The target is the APCDD1 domain-containing protein from Comamonadaceae.

Target sequence: MTSIAKLSFSLALLFNLSNGFSQTKPTPVCPTAQTIQAKNLYGQWTVEFTAPPRGLPAKATLELQQHAEYTESLAGTLLRDLNAAPGGVLPGHSPRAQVVGDLEGALLMLDESSNGINLTASWDGKVVEGSCGQTIQGVWKDLSSSAPPNAADVPFTLRQINAW

Starting minibinder sequence: MTKEEQMKEEIIKLVMRVQRFARFQKIPINPLSAKELAKLSIDEIIEFMEENLLSKFSEEDRQMHRAKAQKIIEKYSQ

All structures and binding outcomes described here are computed predictions, not measurements.

## Round 1: position 17

The binder receives lysine in place of Arg17, a first-helix residue that forms a salt bridge with target Asp111 and lies against target Leu119. Swapping in lysine is predicted to leave a far weaker binder. No reliable complex emerges. Since the charge is retained, arginine's reach or its branched hydrogen-bonding group probably matters in this setting.

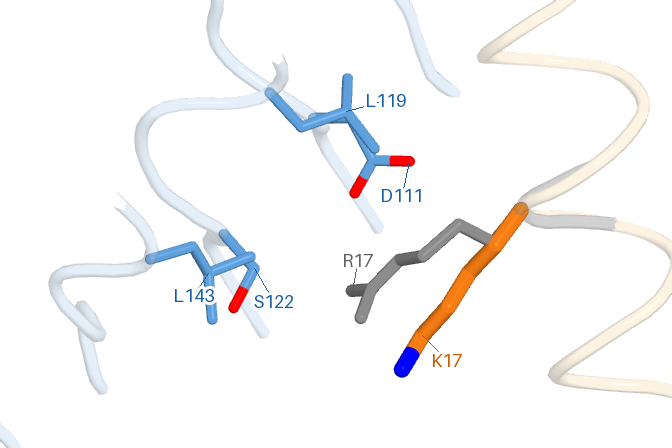
Lysine (orange) in place of Arg17 (gray), overlaid on the earlier pose, with target Asp111, Leu119, Ser122 and Leu143 in blue. The close-ups each come from a single predicted structure, whose polar contacts are dashed; the text follows the consensus of the predictions, so the two can differ.

## Round 2: position 17

The binder is changed by serine in place of Arg17, the partner of target Asp111 and Leu119. What follows for predicted binding is severe impairment. The binder cannot be placed with confidence, perhaps because serine offers neither a charge for the aspartate nor much surface for the leucine.

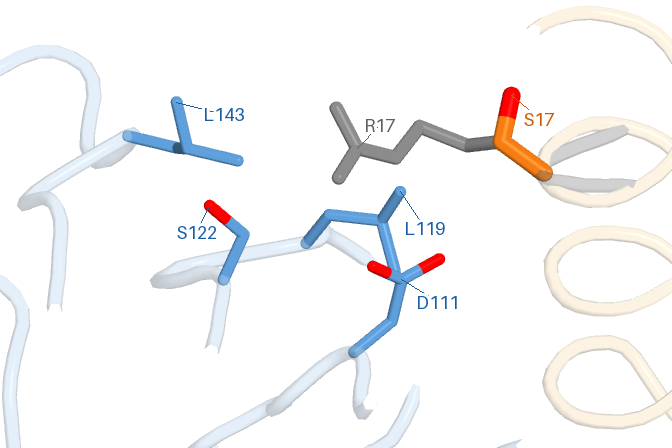
Serine in place of Arg17, overlaid on the earlier pose beside target Asp111 and Leu119.

## Round 3: position 17

Threonine in place of Arg17 alters the same contact with target Asp111 and Leu119. Bearing this edit, the binder is expected to bind less strongly, although the drop is smaller than with lysine or serine. Its placement is again uncertain. With the surrounding residues as they are, a short side chain seems unable to replace arginine.

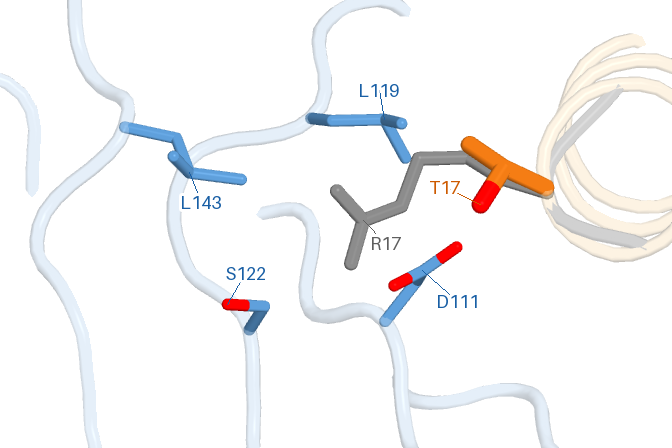
Threonine in place of Arg17, overlaid on the earlier pose beside target Asp111 and Leu119.

## Round 4: positions 27, 29 and 34

The binder takes valine in place of Ile27, leucine in place of Ile29 and glutamate in place of Ala34. In its loop, Ile27 grazes target Tyr70, while Ile29 packs against that tyrosine and hydrogen-bonds to it through the backbone. Ala34, in the second helix, rests on target Glu104. If these edits are applied, computed binding stays about flat, and they are not kept.

None of the new residues holds a steady contact, and the binder shifts. Its Met16 leaves target Asp102, and its Arg23 leaves target Tyr70 and Ser73. Its Arg17 gains a hydrogen bond to the backbone of target Leu110, packing against target Ser122 and a salt bridge with target Asp124. These gains may offset the losses.

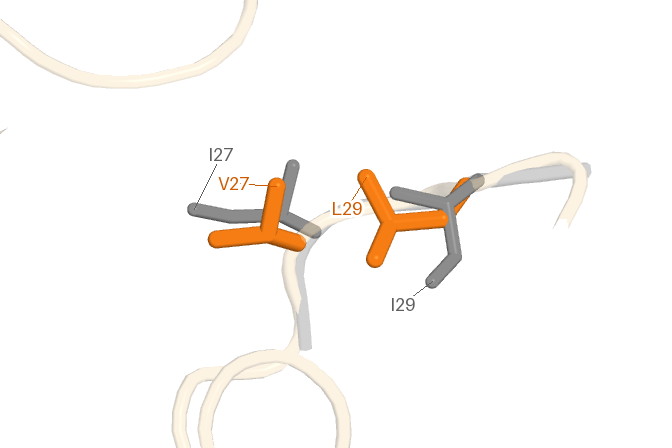
Leucine in place of Ile29 and valine in place of Ile27, with the old binder overlaid on the new pose.

## Round 5: position 27

The edit is tryptophan in place of Ile27, the binder loop residue that brushes target Tyr70. This swap is predicted to leave a much weaker binder. No dependable pose results, so the cause is unclear, though the loop may lack room for so large a ring.

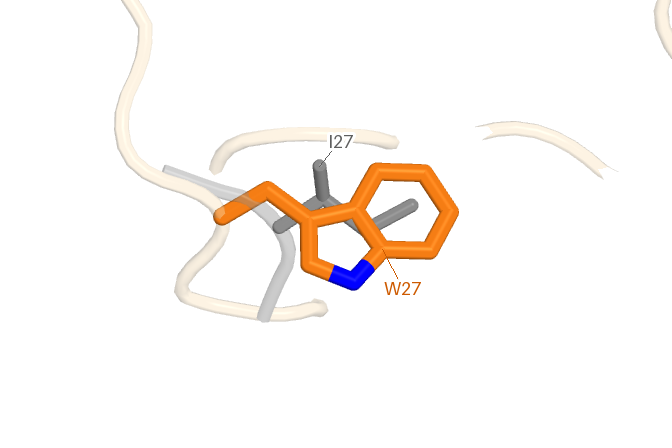
Tryptophan in place of Ile27, overlaid on the earlier pose.

## Round 6: position 18

The binder is changed by isoleucine in place of Val18, a first-helix residue without lasting target contact. The modelled result is essentially no net effect on binding. Isoleucine also stays clear of the target, which likely explains this, and the starting design remains the running best.

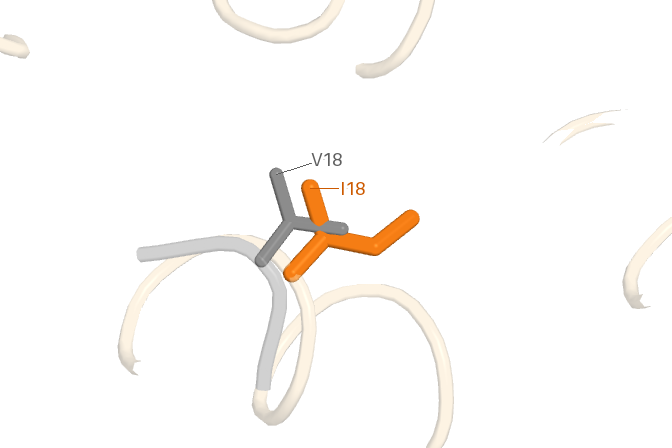
Isoleucine in place of binder Val18.

## Round 7: positions 20, 21 and 27

This round combines glutamate in place of Arg20, leucine in place of Phe21 and leucine in place of Ile27. Binder Arg20 lies over target Val100 and Gly101 and forms salt bridges with target Asp102 and Asp111. Phe21 skims target Ile117 and Leu119, and Ile27 skims target Tyr70. Bearing these edits, the binder is predicted to bind far less strongly.

No credible complex is obtained. A glutamate between two aspartates would plausibly be repelled, but its effect cannot be separated from those of the leucines.

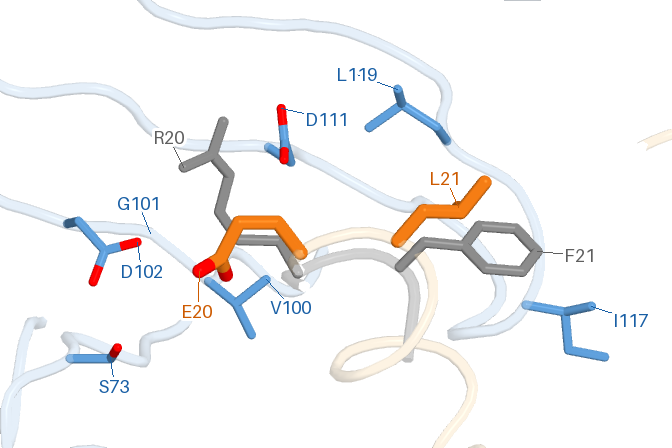
Glutamate in place of Arg20 and leucine in place of Phe21, with target Val100, Asp102, Asp111, Ile117 and Leu119.

## Round 8: position 21

The binder receives histidine in place of Phe21, whose ring only just reaches target Ile117 and Leu119. If this edit is applied, predicted binding goes up sharply, and the variant becomes the running best.

His21 hydrogen-bonds to the backbone of target Ile117 and packs against target Leu119, while binder Gln25 gains packing against Ile117. Histidine keeps a flat ring but adds nitrogens, which probably turn a glancing contact into an anchor on this target loop.

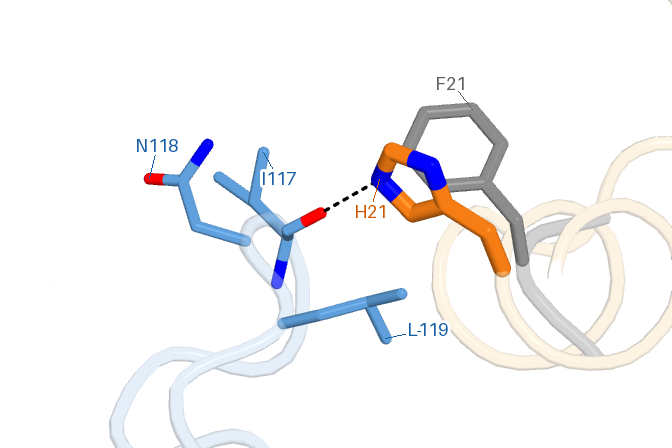
Histidine in place of Phe21, with target Ile117, Asn118 and Leu119.

## Round 9: positions 30, 52 and 74

The binder edits are proline in place of Asn30 in the loop, glutamate in place of Asn52 in the third helix and lysine in place of Glu74 in the fourth. None of the original residues steadily touches the target. Swapping in all three is expected to leave an about equally good binder. The replacements make no stable target contacts either, and are not carried forward.

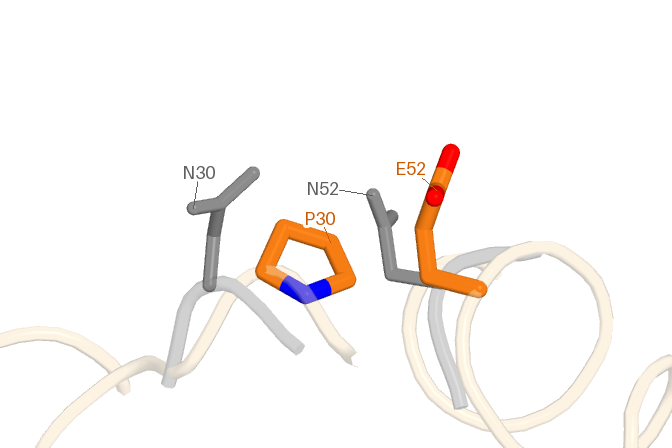
Proline in place of binder Asn30 and glutamate in place of binder Asn52.

## Round 10: position 23

The binder is changed by methionine in place of Arg23. This first-helix arginine lies against target His67 and Tyr70, hydrogen-bonds to target Ser73 and forms a salt bridge with target Asp102. What follows for computed binding is a large enhancement, and Met23 joins His21 in the running best.

Methionine gives up the polar contacts and settles against target Tyr70 and Val100. A flexible nonpolar chain likely suits this patch better than a charged group, which is costly to strip of water.

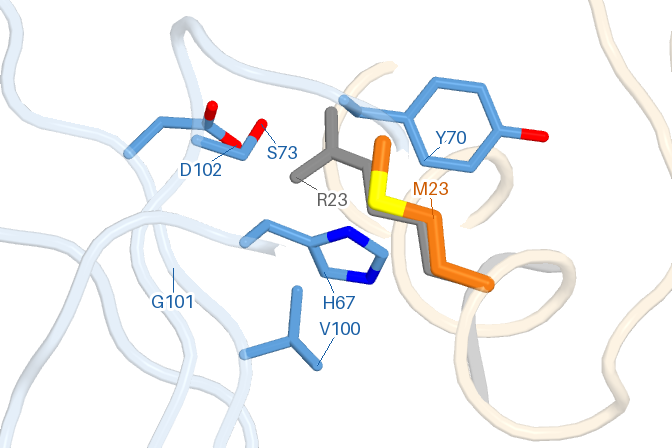
Methionine in place of Arg23, with target His67, Tyr70, Ser73, Val100 and Asp102.

## Round 11: positions 17, 20 and 28

The binder takes threonine in place of Arg17, histidine in place of Arg20 and lysine in place of Pro28. Both arginines form salt bridges with target Asp111, Arg20 also pairs with target Asp102, and Pro28 grazes target Tyr70. Bearing these edits, the binder is predicted to bind more strongly, and all three enter the running best.

Thr17 hydrogen-bonds to target Asp111 and packs against it and Leu119. His20 hydrogen-bonds to both aspartates and covers target Val100, Gly101 and Met109. Binder Met16 now also reaches Met109, while Lys28 only brushes target Glu69 and Tyr70.

Threonine alone is unfavorable in round 3, so its effect appears to depend on its neighbors, which now include His20, His21 and Met23. Shortening both arginines together may seat the helix better on the target's strands, but no single edit can be credited.

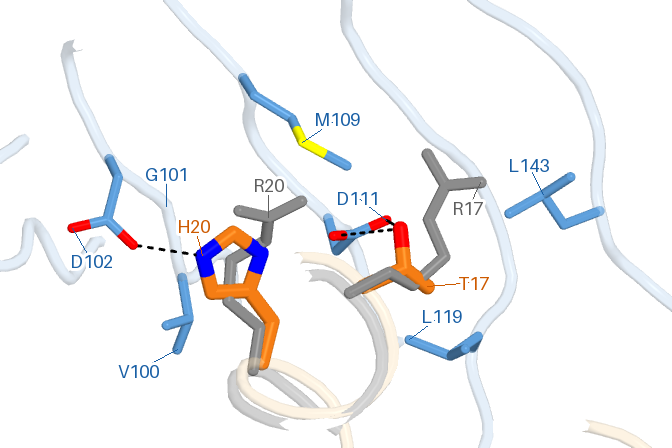
Histidine in place of Arg20 and threonine in place of Arg17, with target Val100, Asp102, Met109, Asp111 and Leu119.

## Round 12: position 24

The edit is tyrosine in place of Phe24, a first-helix residue nestled among target Gln98, Val99, Val100, Asp111, Glu112, Ser113 and Leu119. If it is applied, modelled binding goes down steeply. The complex is no longer well defined. This enclosed site probably has no room, or no hydrogen-bond partner, for the added hydroxyl.

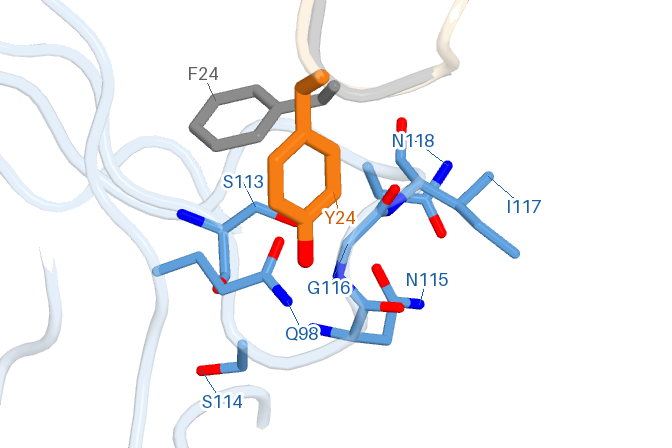
Tyrosine in place of Phe24, overlaid on the earlier pose beside target Gln98, Ser113, Gly116 and Ile117.

## Round 13: position 35

The binder's second helix receives glutamate in place of Lys35, which lightly touches target Glu104. Swapping in glutamate is predicted to leave a binder of much the same strength, and lysine stays. The contact remains marginal, apparently too slight for charge reversal to matter.

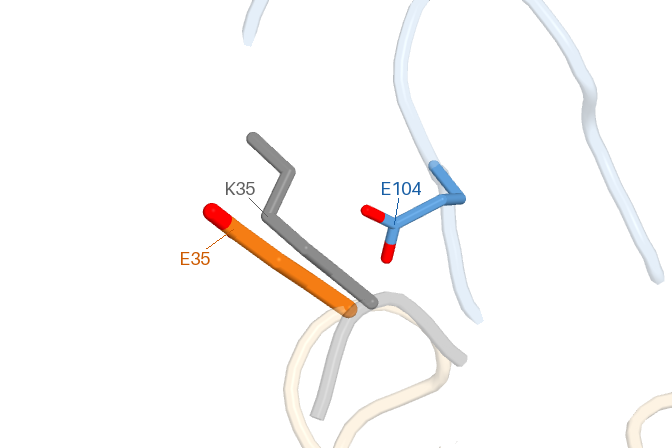
Glutamate in place of Lys35, with target Glu104.

## Round 14: positions 9, 47 and 70

The binder is changed by lysine in place of each of Glu9, Glu47 and Gln70, helical residues with no persistent target contact. What follows for predicted binding is little net effect, and the running best stands. The new lysines do not engage the target. Binder Lys13 gains a salt bridge with target Asp124, without evident benefit.

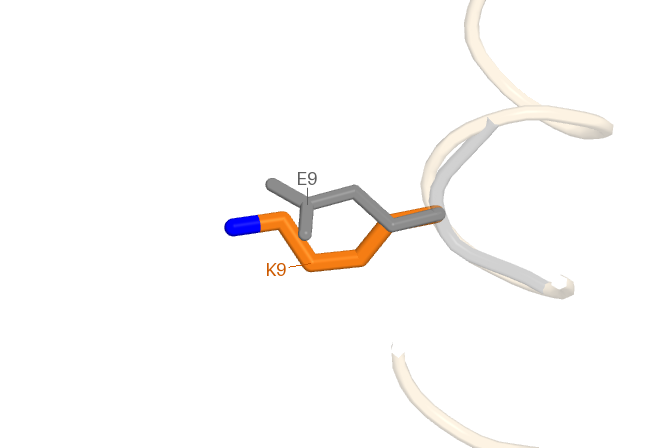
Lysine in place of binder Glu9.

## Round 15: position 35

The edit is histidine in place of Lys35, at the fringe of target Glu104. Bearing it, the binder is expected to bind with roughly unchanged strength, and the edit is not kept. Histidine also just grazes Glu104, suggesting that this position contributes little.

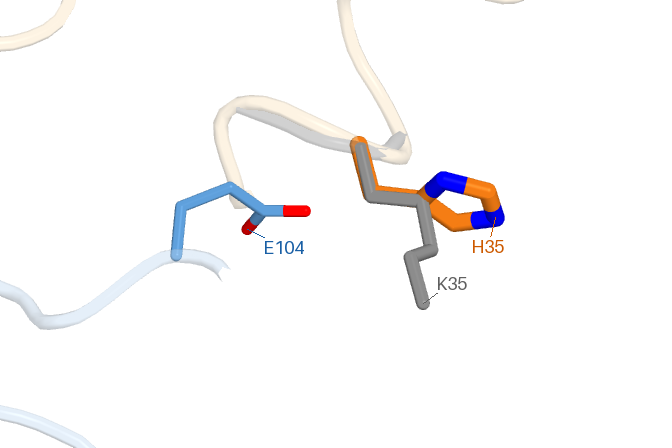
Histidine in place of Lys35, with target Glu104.

## The overall best design

The best design comes from round 11 and is predicted to bind far better than the start, with a confidently modelled interface. It carries Thr17, His20, His21, Met23 and Lys28.

Final sequence: MTKEEQMKEEIIKLVMTVQHHAMFQKIKINPLSAKELAKLSIDEIIEFMEENLLSKFSEEDRQMHRAKAQKIIEKYSQ

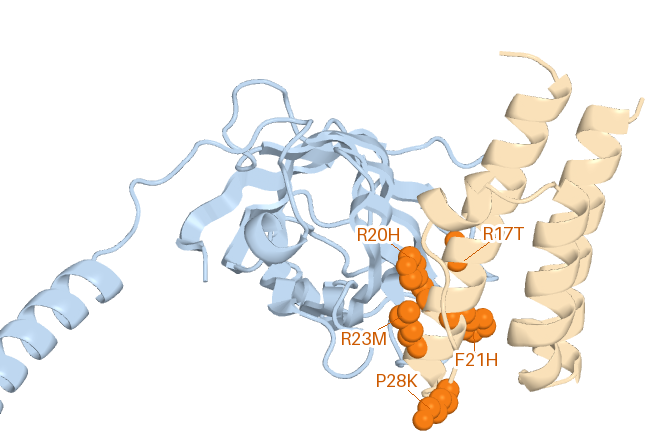
The final complex, with the target in pale blue, the binder in pale orange and side chains that differ from the start as orange spheres.

## What the target wants

The predictions favor a binder whose first helix lies across the target's strands and reaches the flanking loops. They favor phenylalanine at binder position 24, among target Val100, Ser113 and Leu119; a hydrogen-bonding ring, histidine, at 21 for the backbone of target Ile117; and nonpolar methionine at 23 against target Tyr70 and Val100. Target Asp102 and Asp111 appear to need polar partners, best supplied here by Thr17 and His20, a pair tested only alongside Lys28.

Supporting contacts come from binder Met16 on target Asp102 and Met109, Gln25 on target Ile117, Ile29 and Pro31 on target Tyr70, and Ala34 on target Glu104. The predictions disfavor tyrosine at binder position 24, tryptophan at 27, replacing Arg17 alone in the starting design and, probably, an acidic residue at 20. The edits tried at 35 or away from the interface make little predicted difference.